# Reading an antibody interface with a bacterial HEPN domain-containing protein

An arginine on a helix of the target, a bacterial HEPN domain-containing protein, reaches across the interface to hydrogen-bond with the antibody's light chain. Around it lie acidic side chains, several tyrosines and a short loop. The binder is an antibody Fv, made of a heavy-chain (HC) and a light-chain (LC) variable domain. Every structure and binding effect described here is computed, not measured.

Target sequence: MEDKYYSELVLIRMERAAELLKDAEELLINGSYKSANNRAYYAIEKAINALLIDKHIETKTHNGALKMFNVEYVRVENAYFTDEDYRLIAKAEQIRSVSDYDDFYVASKEETKKQVENAQYLIDKIKAYFHYEKN

Starting binder: VH: EVQLVQSGAEVKKPGESLKISCKGSGYDFPGHYIGWVRQMPGKGLEWMGIIFPVASIKRYSPSFQGQVTISADKSITTAYLQWSSLKASDTAMYYCARASRKPYTRLDHWGQGTLVTVSS VL: DIVMTQTPLSSPVTLGQPASISCRSSQSLLDLLGITYLYWLQQRPGQPPRLLIYEVSNRASGVPDRFSGSGAGTDFTLKISRVEAEDVGVYYCMQKSEEPPTFGGGTKVEIK

Folding the sequences together gives this model.
Amino acid sequence: MEDKYYSELVLIRMERAAELLKDAEELLINGSYKSANNRAYYAIEKAINALLIDKHIETKTHNGALKMFNVEYVRVENAYFTDEDYRLIAKAEQIRSVSDYDDFYVASKEETKKQVENAQYLIDKIKAYFHYEKN
Amino acid sequence: EVQLVQSGAEVKKPGESLKISCKGSGYDFPGHYIGWVRQMPGKGLEWMGIIFPVASIKRYSPSFQGQVTISADKSITTAYLQWSSLKASDTAMYYCARASRKPYTRLDHWGQGTLVTVSS
Amino acid sequence: DIVMTQTPLSSPVTLGQPASISCRSSQSLLDLLGITYLYWLQQRPGQPPRLLIYEVSNRASGVPDRFSGSGAGTDFTLKISRVEAEDVGVYYCMQKSEEPPTFGGGTKVEIK
Repeated sequence: MEDKYYSELVLIRMERAAELLKDAEELLINGSYKSANNRAYYAIEKAINALLIDKHIETKTHNGALKMFNVEYVRVENAYFTDEDYRLIAKAEQIRSVSDYDDFYVASKEETKKQVENAQYLIDKIKAYFHYEKN
Repeated sequence: EVQLVQSGAEVKKPGESLKISCKGSGYDFPGHYIGWVRQMPGKGLEWMGIIFPVASIKRYSPSFQGQVTISADKSITTAYLQWSSLKASDTAMYYCARASRKPYTRLDHWGQGTLVTVSS
Repeated sequence: DIVMTQTPLSSPVTLGQPASISCRSSQSLLDLLGITYLYWLQQRPGQPPRLLIYEVSNRASGVPDRFSGSGAGTDFTLKISRVEAEDVGVYYCMQKSEEPPTFGGGTKVEIK
């Protein structure tokens, strides 16, 4: 019963991640770069939350989620995820924060495209984790 | 024993296509990233990109995006690097390397290298 | 891209004497968790590169203790306390702090 609850939450988070990634791709095409960066990060966040929920880990902040991901999935023996994956997540959060809170920030098409591509990569890797790595 | 065995040296002309290979053995090939590194004559090392074979997930260095294709065939535990049209500036040694699943060690096993010579 | 600058280009040394190799990055390699993504590789003549040092100062498995790494931020050093014949080769620093990973230009260590 409790295991079914966490399994259902994992699926919901991954479905939400896919929706947010699609939104980010559409916003990029339409030239809404700040909004695309926002959606790309939150797509990643939902997928990271799915990984943490799978271990019954709750976090209250973006930095807390990043730290727990690093500790539980990257800095472990036989790790599937890498320091590089961790750094891509941290960068996406940094860009999202600047996009949301710096009135003078001007998002570029090239940087935004890269962030959407990174989000696609991370979500695909997390999907592959649940399909191939996790028994 | 973990081994990465690369295909043999190539001598090509500009404009020709080429596909070189890296066969992994002694480990779970689909579950490890394979990276490609270029070493131009008399120069240092350049990271080209990586592939995660189980899901065909790949990333390229910006300098190599659109210039090469990285691929893998899980059924024969082989990764590939290919050019559709070689240039003389592609003359270099090319290494494949396996990414470690240990948190502190990266590229922990390397192929022997493939020398590609492109000249008119 | 992060530029990695190595000096010297060549380091001829007498057997049993020390060698010191410098690597400088164009920006800090330190992350928010206190990890510094600086690595040293050794490439012996006719061989592929191999990992010597990870994360500034940690020796990879099977690497002799005459190899030591140090540094912080943007400035890093590899030292060989007493050079042996088997240490001949080219040494590269590498960063994985940002994509793409980048390497220094290399330092050739040779016996004079």

Numbering runs sequentially along each chain and follows no antibody scheme. Binder residues are marked HC or LC. Each variant is made from the running best, initially the starting binder, and compared with it.

## The light-chain CDR3 and the heavy-chain loops

Variant 1 combines HC Val54Ala with LC Lys96Ala/Ser97Thr. HC Val54, in CDR-H2, rests against target Tyr132, while both LC residues, in CDR-L3, make backbone hydrogen bonds to target Arg87. With these mutations in place, the binder is predicted to underperform the running best. No reliable pose emerges, and the loss cannot be assigned to any one mutation.

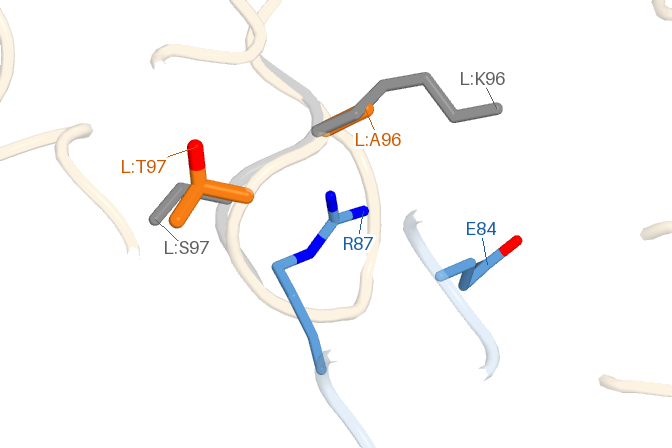
LC Lys96Ala/Ser97Thr is laid onto the earlier pose, with old side chains in gray, new ones in orange and target Glu84 and Arg87 in blue. The close-ups each come from a single predicted structure, whose polar contacts are dashed; the text counts only contacts that most of the models share.

Variant 2 is HC Gly31Tyr, at a CDR-H1 position with no steady target contact. The computed verdict is reduced binding. The binder cannot be placed with confidence, so contacts offer no explanation.

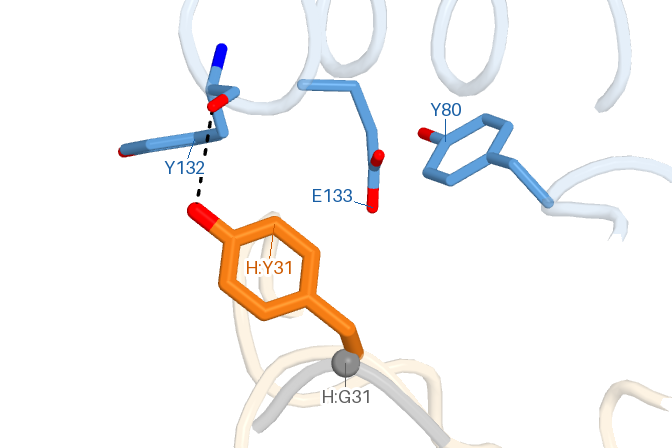
HC Gly31Tyr is shown with target Tyr80, Tyr132 and Glu133.

Variant 3, HC Pro103Ala/Tyr104Trp, alters CDR-H3, where both residues lie against target Arg75 and the proline also meets target Val76. Applied to this binder, the pair is predicted to be detrimental to binding. Its pose is uncertain. Removing proline's backbone constraint or enlarging the neighbouring ring could each disturb the loop's fit.

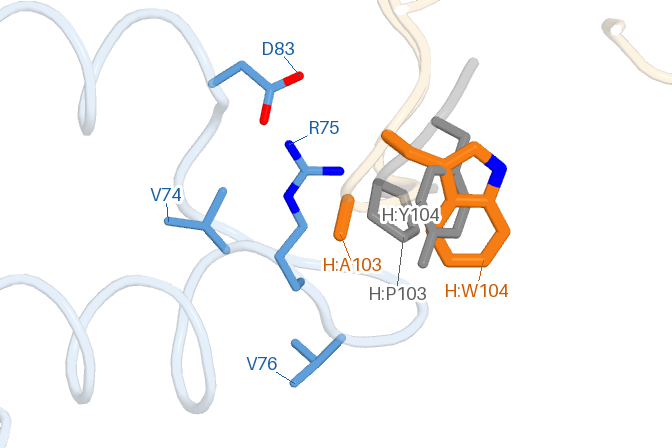
HC Pro103Ala/Tyr104Trp is shown with target Val74, Arg75, Val76 and Asp83.

Variant 4, LC Ser97Glu, replaces the serine whose backbone bonds to target Arg87. In this variant, the modelled hold on the target is weaker. There is no dependable pose to inspect, but placing an acid near an arginine evidently does not guarantee a gain. A salt bridge also needs suitable geometry.

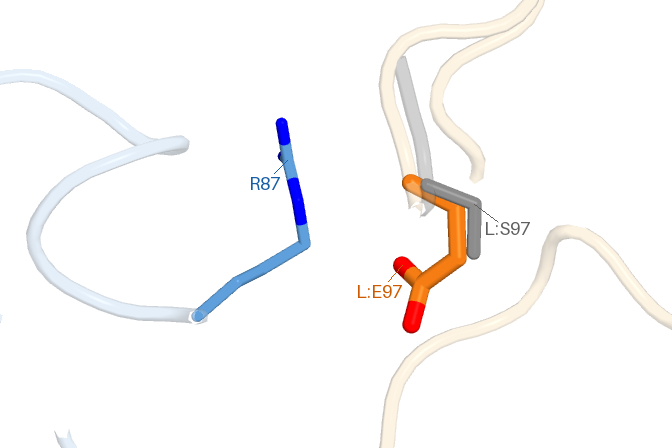
LC Ser97Glu is laid onto the earlier pose beside target Arg87.

Variant 5 joins HC Ile57Phe/Arg101Gly to LC Lys96Ala. HC Ile57, in CDR-H2, lies against target Tyr121, Asp124 and Lys125. HC Arg101, in CDR-H3, hydrogen-bonds to target Asn78 and Ala79 and forms a salt bridge with target Glu133, while LC Lys96 bonds through its backbone to target Arg87. With all three mutations, the binder is expected to fall short of the running best. Its placement is unresolved. Losing the well-connected arginine is a plausible cause, though this variant does not isolate it.

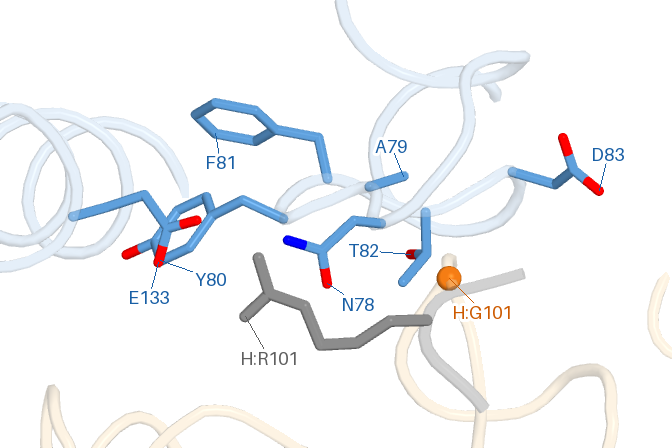
HC Arg101Gly is laid onto the earlier pose with target Asn78, Ala79, Tyr80, Phe81, Thr82, Asp83 and Glu133.

## Around target Glu84 and Tyr80

Variant 6 is HC Ile50Asn, at a CDR-H2 residue that only grazes target Glu84. The predicted verdict is greatly improved binding, and this becomes the running best.

The asparagine makes no steady target contact itself. Elsewhere, HC Phe52 gains packing with target Lys125, HC Arg101 with target Tyr80, and HC Thr105 with target Thr82. A like-charge approach between HC Arg59 and target Lys114 disappears, as does a salt bridge between LC Glu55 and target Arg75. The benefit is probably indirect, with the smaller, polar residue letting neighbouring loops settle differently.

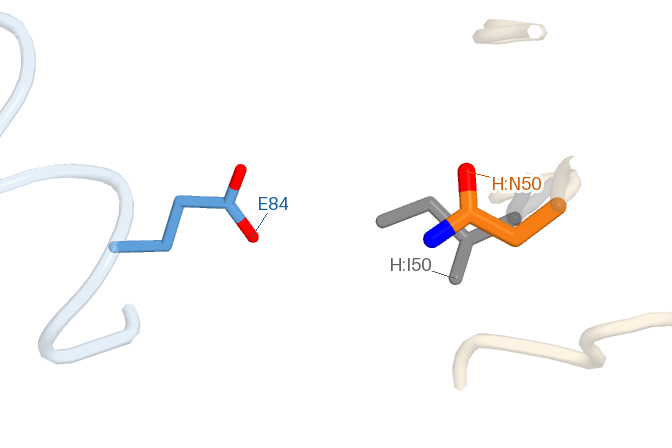
HC Ile50Asn is shown with target Glu84.

Variant 7, LC Lys96Gly, removes the side chain from a residue whose backbone bonds to target Arg87. In this binder, the mutation is predicted to be highly detrimental to binding. No trustworthy pose results. Glycine can still make backbone bonds, so the cost may lie in the shape or flexibility of CDR-L3 in this particular design.

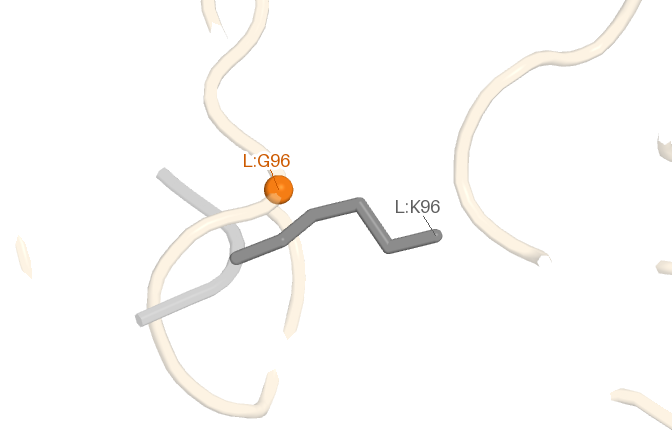
LC Lys96Gly is shown with no target residue close enough to be drawn.

Variant 8 combines HC Val54Tyr/Pro103Met with LC Tyr37His. The valine touches target Tyr132, the proline lies along target Arg75, Val76 and Glu77, and the CDR-L1 tyrosine meets target Asp83 and Arg87. In this variant, the computed hold on the target is much weaker. With separate patches altered together and no clear pose, the cause remains open.

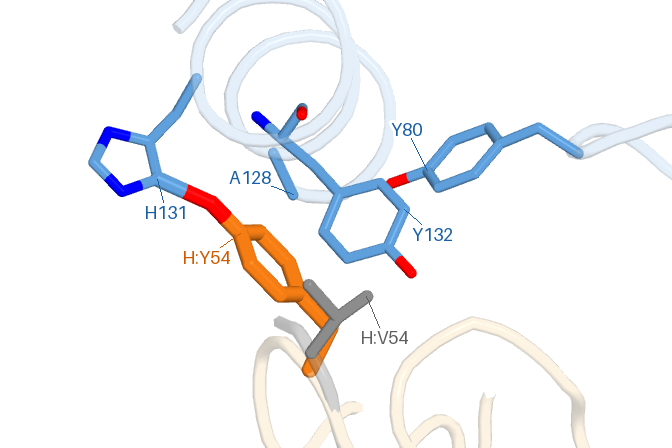
HC Val54Tyr is shown with target Tyr80, Ala128, His131 and Tyr132.

Variant 9 combines HC Gly31Tyr/Pro103Ser with LC Leu32Ile. Neither the glycine nor the CDR-L1 leucine has a steady target contact, while the proline lies along target Arg75, Val76 and Glu77. With these mutations in place, the binder is predicted to outbind the running best by a wide margin, and all three are carried forward.

The pose shifts. HC Tyr31 lies against target Tyr80 and Glu133, hydrogen-bonding to the latter. HC Ser103 hydrogen-bonds to target Glu84, and LC Ile32 meets target Ala90, Lys91 and Gln94. HC Lys102 gains a backbone-to-backbone bond with target Asp83, and HC Tyr104 reaches target Thr82, while HC Arg101 rearranges and sheds some of its bonds to the target loop.

HC Gly31Tyr alone is unfavourable in variant 2, so its effect may depend on the surrounding sequence and pose. Serine offers a hydroxyl that proline, alanine and methionine lack at HC position 103, but no single mutation can take the credit.

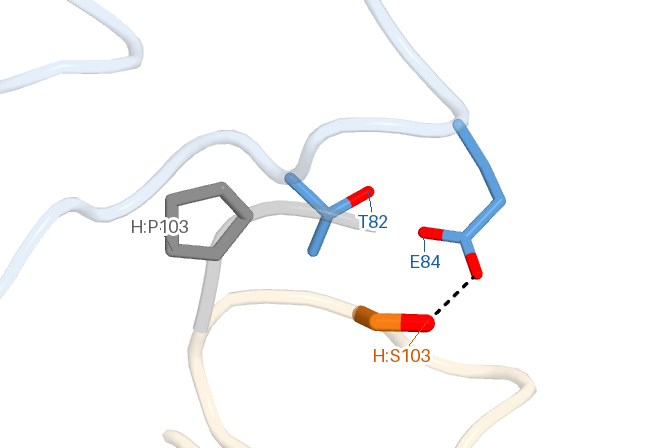
HC Pro103Ser is shown with target Thr82 and Glu84, the old binder laid onto the new pose.

## The heavy chain along the target loop

Variant 10 is HC Arg101Gly alone. The arginine now lies against target Asn78 and hydrogen-bonds to the backbone of target Asn78 and Ala79. The modelled verdict is sharply reduced binding. No convincing pose remains. Arginine's long side chain is well suited to donating hydrogen bonds to backbone carbonyls, and it probably anchors CDR-H3 on this loop.

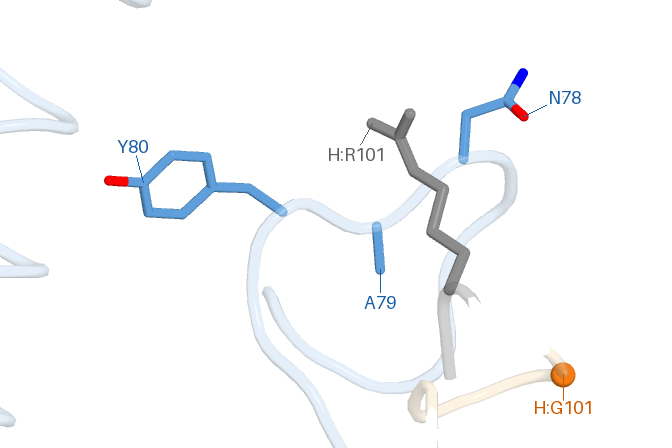
HC Arg101Gly is laid onto the earlier pose with target Asn78, Ala79 and Tyr80.

Variant 11, HC Val54Ala, trims a residue that now only brushes target Tyr80, Tyr132 and Glu133. The mutation is predicted to be roughly neutral for binding, and the running best keeps its valine. Alanine brushes the same residues, and a like-charge approach between LC Glu98 and target Glu111 disappears. Valine's extra carbons seem to contribute little in this pose.

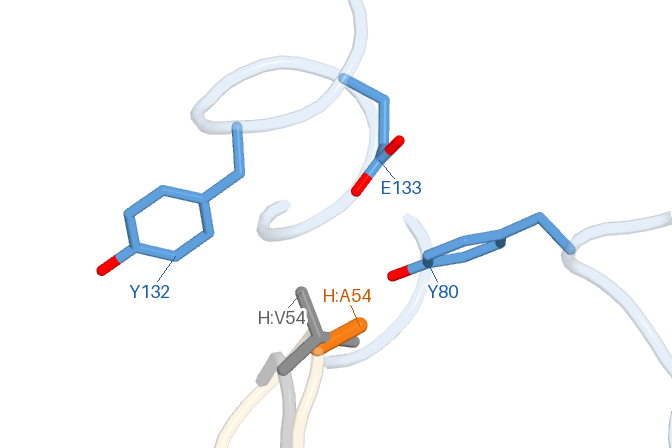
HC Val54Ala is shown with target Tyr80, Tyr132 and Glu133.

Variant 12, HC Tyr104Phe, removes the hydroxyl from a residue that rests on target Thr82 and Glu84 and bonds to the latter through its backbone. In this variant, the predicted hold is weaker. Phenylalanine keeps those contacts, so they do not explain the result. Farther away, LC Leu33 loses its packing with target Ala90, and LC Glu98 again parts from target Glu111.

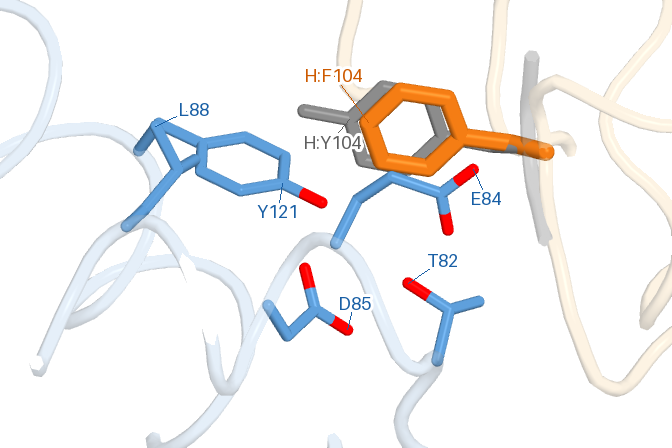
HC Tyr104Phe is shown with target Thr82, Glu84, Asp85, Leu88 and Tyr121.

Variant 13, HC Arg101Trp/Lys102Arg, replaces the arginine bonded to target Asn78 and Ala79 and the lysine whose backbone pairs with that of target Asp83. With both in place, the binder is expected to fall far below the running best. Tryptophan lies against target Val76, Glu77 and Asn78 but lacks the hydrogen bonds. HC Arg102 keeps its backbone bond while pressing against the like-charged target Arg75. Either change could outweigh the added packing, which includes HC Val54 against target Tyr80.

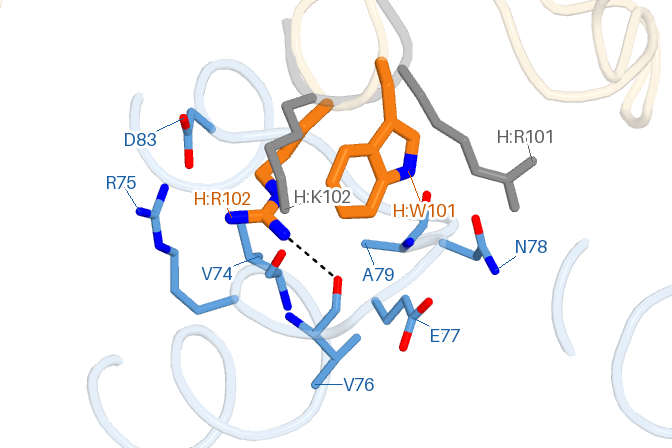
HC Arg101Trp/Lys102Arg is shown with target Val74, Arg75, Val76, Glu77, Asn78, Ala79 and Asp83.

## The target helices bearing Tyr121 and Arg87

Variant 14 is HC Ile57Thr/Lys102Arg. The isoleucine sits against target Tyr121, Asp124 and Lys125, and the lysine shares a backbone bond with target Asp83. The computed verdict is reduced binding.

Threonine keeps the same partners, though it offers less nonpolar surface. HC Arg102 adds hydrogen bonds to the backbone of target Val74 and Val76 but again approaches target Arg75, and CDR-L1 loses packing with target Ala90 and Gln94. Charge repulsion would fit both variants containing HC Lys102Arg, although neither isolates it.

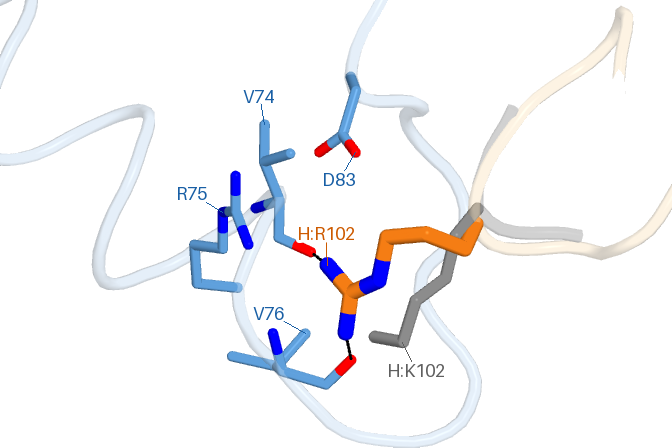
HC Lys102Arg is shown with target Val74, Arg75, Val76 and Asp83.

Variant 15, HC Tyr33Ile, replaces a CDR-H1 tyrosine that leans on target Tyr121 and hydrogen-bonds to it and to target Lys125. Applied here, the mutation is predicted to be severely detrimental to binding. The pose is undetermined. Isoleucine has neither the ring's reach nor a hydroxyl, so it probably cannot maintain these interactions.

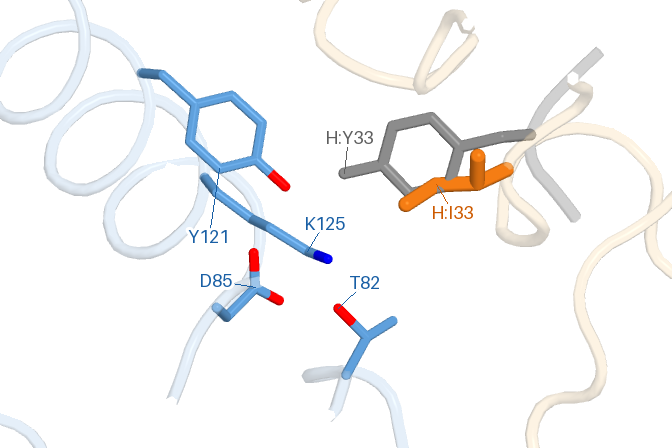
HC Tyr33Ile is shown with target Thr82, Asp85, Tyr121 and Lys125.

Variant 16 pairs HC Thr105Ser with LC Lys96Gly. The CDR-H3 threonine touches target Glu84 and bonds to it through side chain and backbone, while the lysine's backbone bonds to target Arg87. In this variant, the modelled hold is stronger, and both mutations enter the running best.

Both new residues keep their backbone bonds, though serine lacks threonine's other contacts. HC Lys102 gains packing and a salt bridge with target Asp83, and LC Ile32 meets target Arg87. HC Tyr104 parts from target Thr82, LC Leu33 from target Ala90, and LC Glu98 from target Glu111. The smaller residues may let the loops reseat. LC Lys96Gly is strongly unfavourable in variant 7, so its tolerance here may reflect the shifted pose or the accompanying serine.

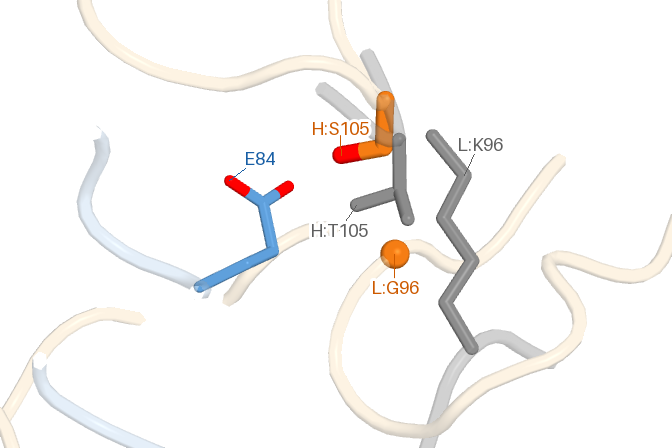
HC Thr105Ser and LC Lys96Gly are shown with target Glu84.

## The whole interface

Variant 16 is the overall best, with a confidently modelled interface and far better predicted binding than the start. It carries HC Gly31Tyr/Ile50Asn/Pro103Ser/Thr105Ser and LC Leu32Ile/Lys96Gly.

Final binder: VH: EVQLVQSGAEVKKPGESLKISCKGSGYDFPYHYIGWVRQMPGKGLEWMGNIFPVASIKRYSPSFQGQVTISADKSITTAYLQWSSLKASDTAMYYCARASRKSYSRLDHWGQGTLVTVSS VL: DIVMTQTPLSSPVTLGQPASISCRSSQSLLDILGITYLYWLQQRPGQPPRLLIYEVSNRASGVPDRFSGSGAGTDFTLKISRVEAEDVGVYYCMQGSEEPPTFGGGTKVEIK

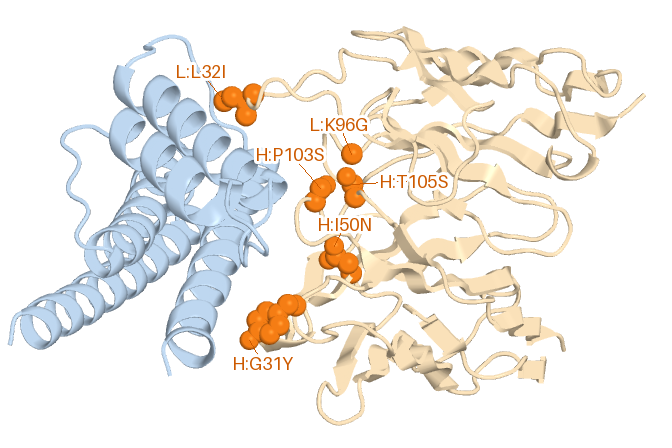
The final complex is shown with the target in pale blue, the binder in pale orange and side chains that differ from the start as orange spheres.

The predictions most clearly favor side chains that combine packing with hydrogen bonding: HC Tyr33 against target Tyr121 and Lys125, and HC Arg101 against target Asn78 and Ala79. They also prefer asparagine to isoleucine at HC position 50 and tyrosine to phenylalanine at HC position 104, though direct contacts explain neither preference. Aromatic or aliphatic packing comes from HC Tyr31, Phe52 and Ile57 and from LC Ile32 and Leu33, while HC position 54 tolerates alanine in the shifted pose.

The target's charged helix is met by polar partners. HC Lys102 and LC Tyr37 engage target Asp83, HC Ser103 and the adjoining backbone bond to target Glu84, and LC Asp31 and the CDR-L3 backbone hold target Arg87.

The predictions argue against removing the side-chain hydrogen bonds of HC Tyr33 or Arg101, against glutamate at LC position 97 in the starting pose and, more tentatively, against an arginine at HC position 102 beside target Arg75. They favor HC Tyr31 and LC Gly96 only in combination with other mutations, so each needs to be judged in the sequence and pose where it will sit.